Side-chain replacements in a minibinder against a DUF1659 protein

The target is a DUF1659 domain-containing protein from Selenomonas ruminantium, or possibly one domain of it.

Target sequence: MATRMNPVTKLQIKVVIGTDPKGKDQLACRSYTVSSDLADADVLSIGSKLAALQNYPVHAICRQDDATLAE

The starting design is an 80-residue minibinder: GEKEIIKLLDKQGISKALQEQILEIFYDMVKHFEPSPKSFREFLISLYEIIADRIGYDSPKFKKELVKLMLDRAREIWNQ

Co-folded model of the target and the binder:
Amino acid sequence: MATRMNPVTKLQIKVVIGTDPKGKDQLACRSYTVSSDLADADVLSIGSKLAALQNYPVHAICRQDDATLAE
Amino acid sequence: GEKEIIKLLDKQGISKALQEQILEIFYDMVKHFEPSPKSFREFLISLYEIIADRIGYDSPKFKKELVKLMLDRAREIWNQ
Repeated sequence: MATRMNPVTKLQIKVVIGTDPKGKDQLACRSYTVSSDLADADVLSIGSKLAALQNYPVHAICRQDDATLAE
Repeated sequence: GEKEIIKLLDKQGISKALQEQILEIFYDMVKHFEPSPKSFREFLISLYEIIADRIGYDSPKFKKELVKLMLDRAREIWNQ
């Protein structure tokens, strides 16, 4: 029987900080460790509130989950 | 507690509206964060950086006081 051990969840906020000479958006990313038990709706809500504090346009609110698998 | 956080934010000239946004985010994170003071401190430092950029003022003293008061408040909530 396999289980997840030591789950880590990160909330990521990606914002547009500029445009390169070819017209492609330049992104910056802030990453925050949050509870792995958070629902996606809660991650989005918190991420949107954090993004609203700063002045750059929001590119994406992302969730990243990582865990070690063991018996 | 919260009163000390509000006093510090008031001292920096931060508007009530912005204070409410900051506290809302703080309490959302405390409510949903696993008790991990090290990880939460990293979040608080990032939150401070956003606040400092927004208000155009950055100070090691302000940073230290805000992070300490918010960590202390989070620990109070987690111990309830």

The site on the target combines strand residues Arg30, Tyr32 and Thr33 with a helical surface of Ile46, Lys49, Leu50, Ala52 and Leu53. Loops contribute Val34, Ser35, Leu38, Gln54, Asn55 and Tyr56. The binder faces the site with its second and third helices and the loop between them.

All structures and binding outcomes here are computer predictions, not measurements. Each round makes replacements in the binder and compares the result with the current lead, initially the starting design.

1. Q: Suppose we introduce I25N and E34R. What happens to binding?
A: Predicted binding stays about the same. In the binder's second helix, Ile25 rests against target Lys49, Leu50 and Leu53. Asn25 keeps those neighbours and adds hydrogen bonds to the backbone of Lys49 and Leu50. In the binder's loop, position 34 trades contact with target Ser35 for a salt bridge to Asp37. The new polar bonds may offset the loss of hydrophobic surface. The starting design remains the current lead.

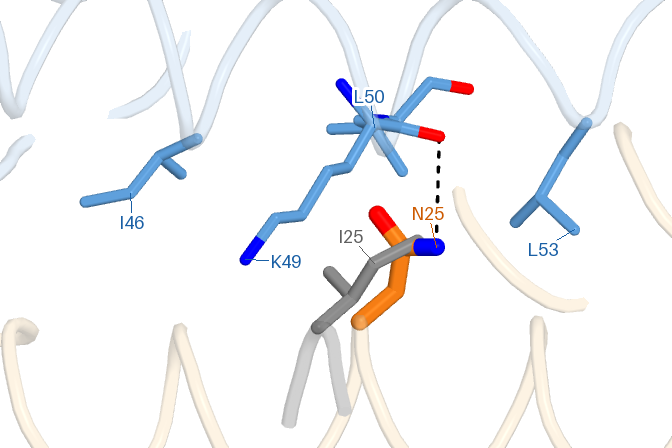
I25N beside target Ile46, Lys49, Leu50 and Leu53, with the old side chain gray, the new one orange and target residues blue. The close-ups each come from a single predicted structure, whose polar contacts are dashed; the text counts only contacts that most of the models share.

2. Q: How does F43A change affinity for the target?
A: It probably raises it a great deal. Phe43, in the binder's third helix, contacts target Tyr32 and Leu50, while alanine reaches only Tyr32. However, binder Phe33 leaves target Thr33 and gains Leu11, Tyr32 and Ile46, as binder Met29 loses target Val34. The bulky ring at 43 may have kept Phe33 from settling in. This variant becomes the current lead.

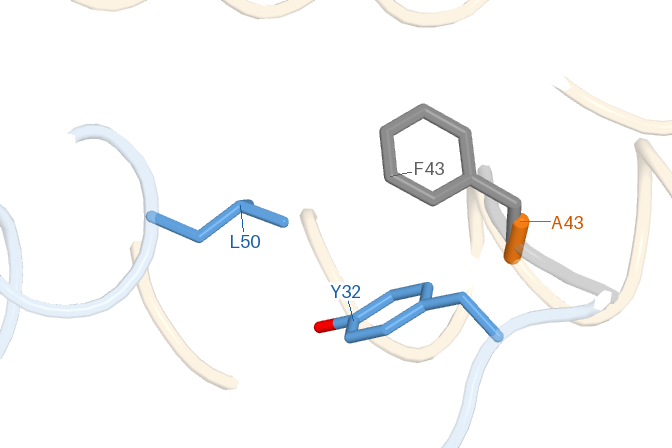
F43A beside target Tyr32 and Leu50.

3. Q: Does I50Q strengthen binding to the target?
A: No, predicted binding gets far weaker. Ile50, in the binder's third helix, lies against target Arg30, Leu53 and Gln54. Glutamine keeps Arg30 and hydrogen-bonds to Tyr32 and the Leu50 backbone, but gives up Leu53 and Gln54. Elsewhere, binder Asp53 gains a salt bridge to target Arg30, while binder Asp28, Phe33 and Glu34 lose contacts. Polar bonds seem a poor substitute for hydrophobic packing here, and Ile50 stays.

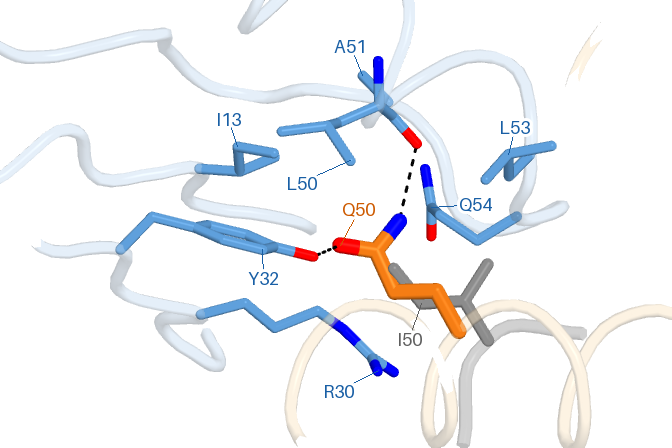
I50Q among target residues including Arg30, Tyr32, Leu50, Leu53 and Gln54.

4. Q: If we introduce L47E and R54L, what happens to binding?
A: Predicted binding falls sharply. In the binder's third helix, Leu47 grazes target Tyr32, Leu50 and Leu53, and Arg54 hydrogen-bonds to the Leu53 backbone. The variant cannot be placed reliably, so its contacts are unknown. A charge beside hydrophobic residues, the loss of a hydrogen-bond donor, or both could be responsible. Neither replacement is kept.

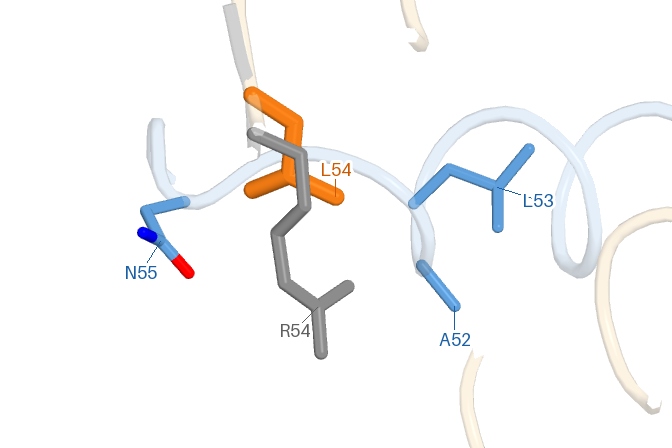
R54L beside target Ala52, Leu53 and Asn55.

5. Q: How do E34S and A43G change affinity?
A: They probably lower it. Ser34 preserves the binder loop's packing and backbone hydrogen bond with target Thr33, but Gly43 hardly reaches target Tyr32, where alanine made contact. Glycine may also loosen the helix, though the lost charge at 34 could contribute too. The current lead stands.

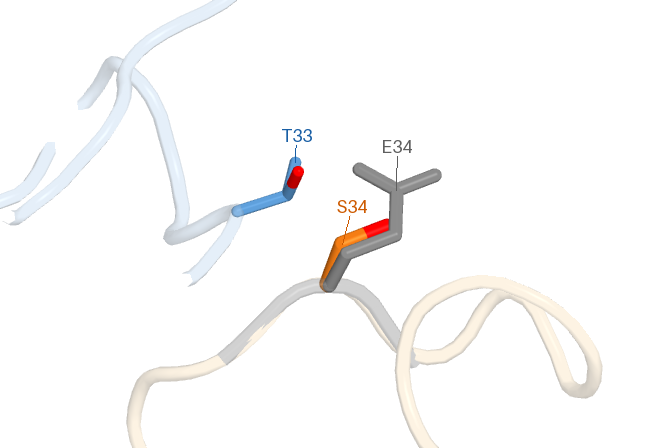
E34S beside target Thr33.

6. Q: Do A43L and E49D strengthen binding?
A: No, binding is predicted to be much weaker. In the binder's third helix, Ala43 meets target Tyr32 and Glu49 forms a salt bridge with target Arg30. No dependable arrangement emerges for the variant. Leucine may bring back crowding at 43, and the shorter aspartate may struggle to reach the arginine. Both are dropped.

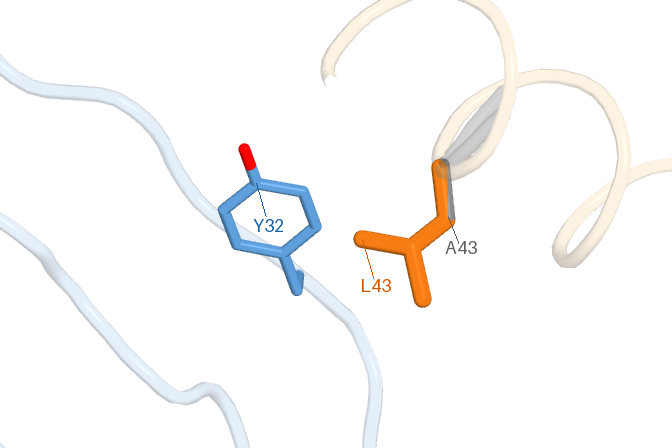
A43L beside target Tyr32, with the variant laid onto the earlier design's pose.

7. Q: Suppose we introduce R54I alone. What happens to binding?
A: Computed binding drops steeply, and the binder's placement becomes uncertain. An isoleucine side chain cannot supply the hydrogen bond that binder Arg54 makes to the backbone of target Leu53. This suggests that the arginine helps secure the third helix, consistent with round 4. Arg54 stays.

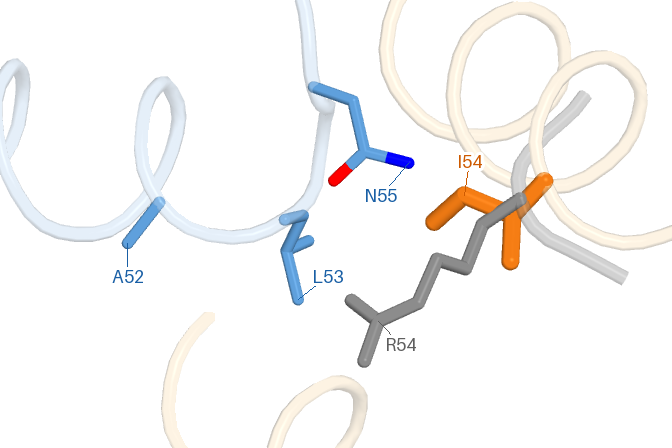
R54I beside target Ala52, Leu53 and Asn55.

8. Q: How do H32R and F33I change affinity?
A: They probably lower it greatly. His32, ending the binder's second helix, hydrogen-bonds through its backbone to target Ser35 and leans on Leu38 and Ile46. Binder Phe33 nestles among target Leu11, Tyr32, Val34 and Ile46. The variant yields no trustworthy complex. Adding a charge and removing a ring could each disturb this hydrophobic patch, and neither replacement is kept.

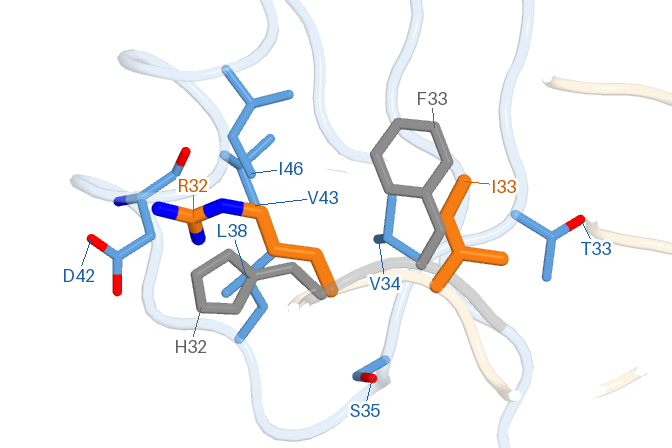
H32R and F33I laid onto the earlier design's pose, near target Val34, Ser35, Leu38 and Ile46.

9. Q: Do I25W and E49D strengthen binding?
A: No, predicted binding is far weaker. Binder Ile25 fits against target Lys49, Leu50 and Leu53, and binder Glu49 pairs with target Arg30, but the new side chains cannot be located with confidence. Tryptophan may be too large, although E49D also appears in round 6 and could be at fault in both. The current lead is unchanged.

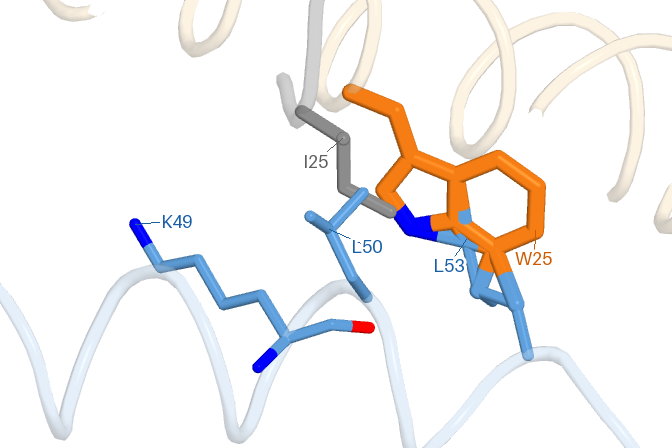
I25W beside target Lys49, Leu50 and Leu53.

10. Q: If we introduce F33L, what happens to binding?
A: Modelled binding decreases sharply. Where binder Phe33 spans target Leu11, Tyr32, Val34 and Ile46, leucine retains only Val34. Binder Asp28 also loses target Ile46, and binder Ser46 loses its hydrogen bond to target Arg30. Hydrophobicity alone appears insufficient without the ring's breadth and reach. Phe33 stays.

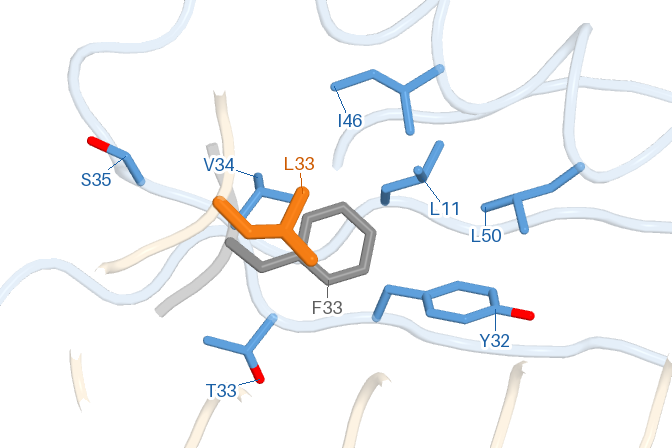
F33L among target residues including Leu11, Tyr32, Val34 and Ile46.

11. Q: How do H32N and S46D change affinity?
A: They probably raise it. Binder Asn32 keeps the backbone pairing with target Ser35 and the contacts with Leu38 and Ile46, though a further hydrogen bond to Ser35 disappears. In the third helix, Ser46 hydrogen-bonds to target Arg30 and Tyr32. Asp46 lies against both, keeps the Tyr32 bond and forms a salt bridge with Arg30. That charge pairing is a plausible cause, but it is not tested alone. Both replacements enter the current lead.

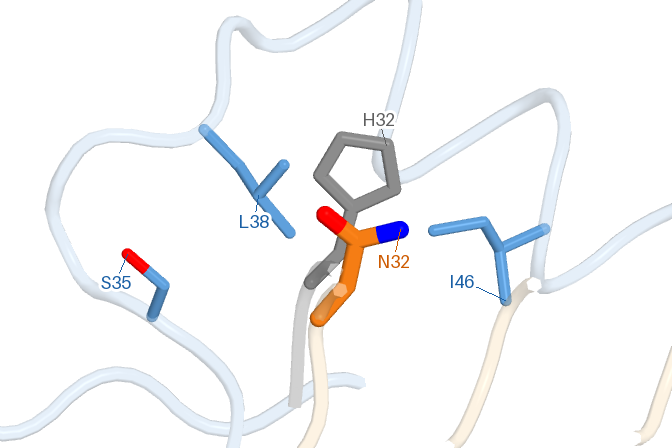
H32N beside target Ser35, Leu38 and Ile46.

12. Q: Do E24D and I25L strengthen binding?
A: Yes, they are predicted to strengthen it. In the binder's second helix, Asp24 keeps the salt bridge to target Lys49 without glutamate's packing. Leu25 touches target Lys49 and Leu50 but no longer Leu53. Farther away, the backbone of binder Asp53 gains a hydrogen bond to target Asn55. The local contacts do not explain the gain, which may reflect a shift in seating. Both are carried forward.

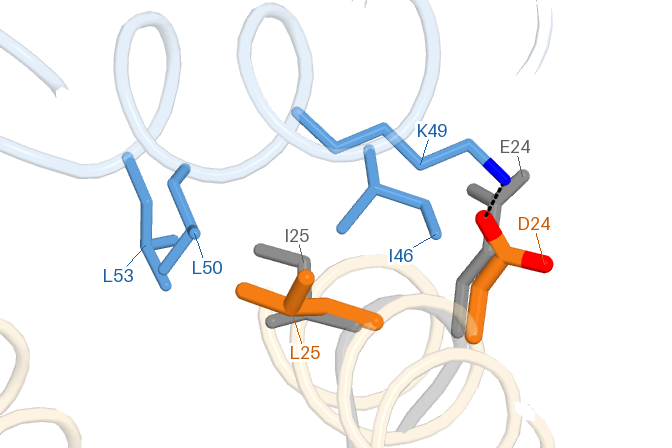
I25L and E24D beside target Ile46, Lys49, Leu50 and Leu53.

13. Q: Suppose we introduce E34D and A43S. What happens to binding?
A: Predicted binding increases. Binder Asp34 retains glutamate's packing and backbone hydrogen bond with target Thr33. Ser43 only brushes target Tyr32, which alanine contacted more fully, and binder Phe33 loses target Leu11. These contacts offer no clear reason for the improvement. The variant becomes the current lead.

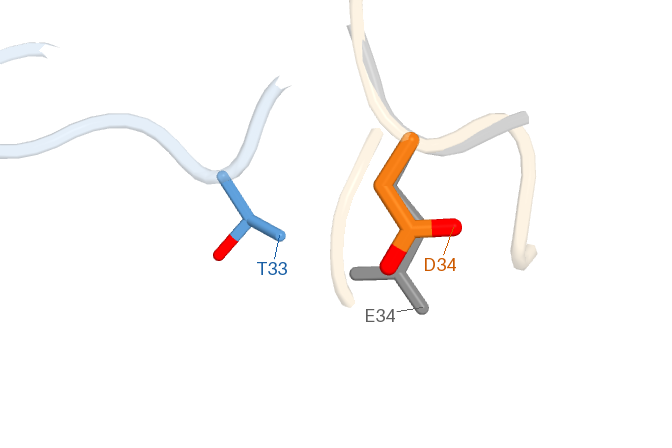
E34D beside target Thr33.

14. Q: How do F33V and L47F change affinity?
A: They probably lower it a great deal. Binder Phe33 sits against target Tyr32, Val34 and Ile46, whereas valine merely skims Thr33, Val34 and Ser35. Neighbouring binder Asp34 also loses its hold on target Thr33. Phe47 engages target Leu50 and Leu53, where leucine only grazed Leu53, but gains there and elsewhere apparently cannot make up for the loosened loop. Neither replacement is kept.

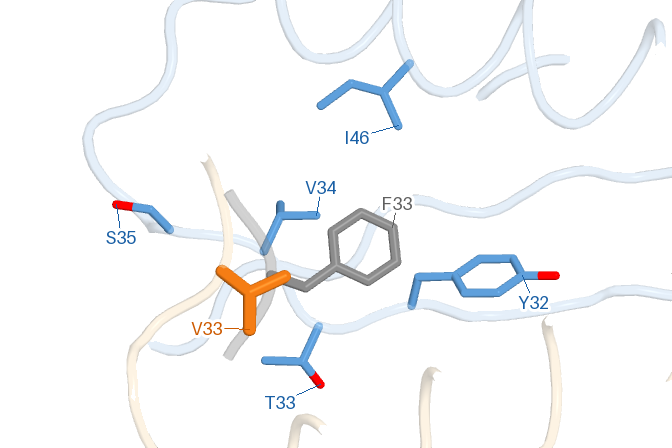
F33V beside target Tyr32, Thr33, Val34, Ser35 and Ile46.

15. Q: Do D34S and D53K strengthen binding?
A: No, binding is expected to weaken. Binder Ser34 makes the same contacts with target Thr33 as aspartate. In the third helix, Lys53 exchanges Asp53's hydrogen bonds to target Asn55 for packing and a hydrogen bond with Tyr56. That may be a poor trade, or the loss of negative charge may matter. The current lead keeps both aspartates.

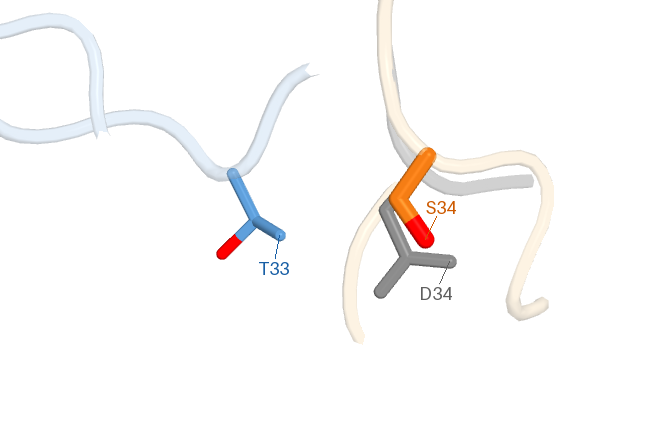
D34S beside target Thr33.

16. Q: If we introduce D24Q and D34V, what happens to binding?
A: Computed binding decreases. Binder Gln24 gives up the salt bridge to target Lys49 and scarcely meets it. Valine at binder position 34 touches target Thr33 and Val34 but lacks the backbone hydrogen bond to Thr33. Either lost polar interaction could explain the decline, and both replacements are dropped.

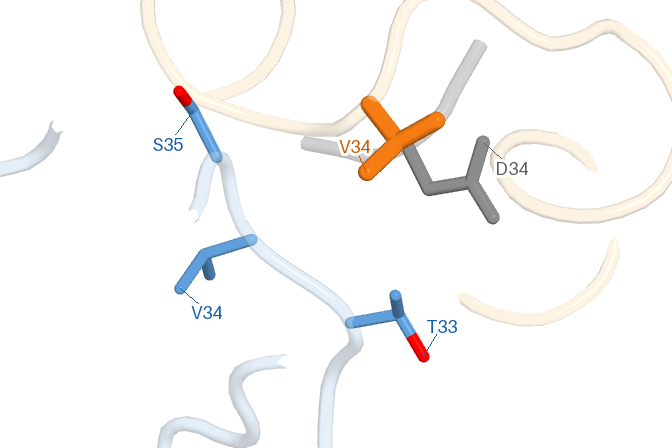
D34V beside target Thr33, Val34 and Ser35.

17. Q: How do L25R and F33V change affinity?
A: They probably lower it severely. Binder Leu25 covers target Leu50, and binder Phe33 covers target Tyr32, Val34 and Ile46. The variant finds no convincing position on the target. Losing the ring may be enough, given round 10, so the cost of arginine beside a hydrophobic residue remains uncertain. The current lead stands.

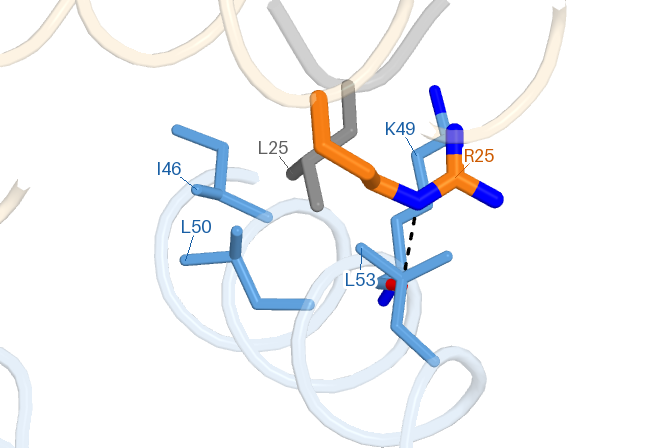
L25R beside target Ile46, Lys49, Leu50 and Leu53.

18. Q: Do D24E and S43G strengthen binding?
A: No, predicted binding gets weaker. Binder Glu24 keeps the salt bridge to target Lys49 and adds packing, while Gly43, like serine, has only glancing contact with target Tyr32. The contacts do not account for the decline. Glycine may destabilize the helix, as suspected in round 5. Neither replacement is kept.

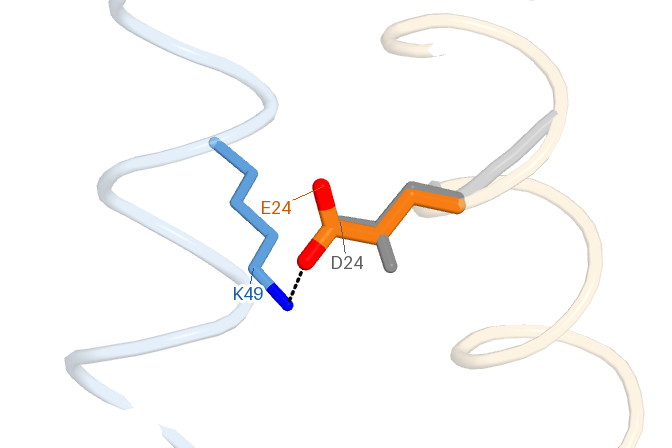
D24E beside target Lys49.

The best design overall comes from round 13 and differs from the start by E24D, I25L, H32N, E34D, F43S and S46D. It is predicted to bind far better than the starting design, and its interface is modelled with confidence.

Final sequence: GEKEIIKLLDKQGISKALQEQILDLFYDMVKNFDPSPKSFRESLIDLYEIIADRIGYDSPKFKKELVKLMLDRAREIWNQ

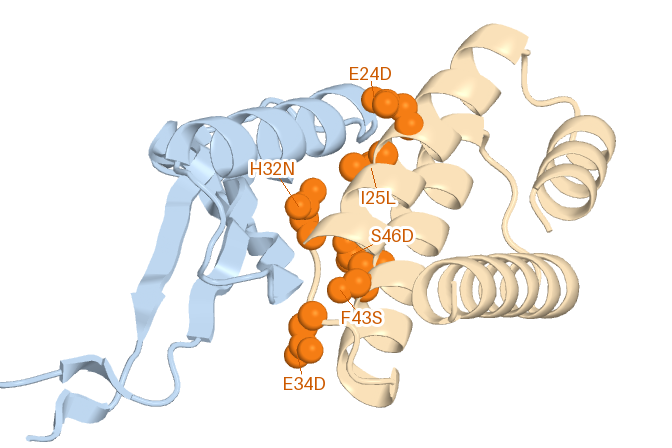
The final complex, with the target pale blue, the binder pale orange and side chains that differ from the start as orange spheres.

So what does this target want from a binder? The clearest predictions, from single replacements, favor phenylalanine at binder position 33 against target Tyr32, Val34 and Ile46, isoleucine at 50 against target Arg30, Leu53 and Gln54, and arginine at 54 bonding to the target's Leu53 backbone. Position 43 does best when small, with alanine or, in combination with Asp34, serine.

Paired replacements give less certain support to aspartates at binder positions 24 and 46, facing target Lys49 and Arg30, and at 34 and 53, beside target Thr33 and Asn55. The favored design also places Leu25 on target Leu50, pairs Asp28 with target Lys49, and joins the backbone of Asn32 to that of target Ser35.

The predictions argue against a smaller aliphatic residue at binder position 33, glutamine at 50, a hydrophobic residue at 54 and bulk at 43. Glycine at 43, aspartate at 49, serine or valine at 34, and tryptophan or arginine at 25 also deserve caution, though each appears only alongside another replacement.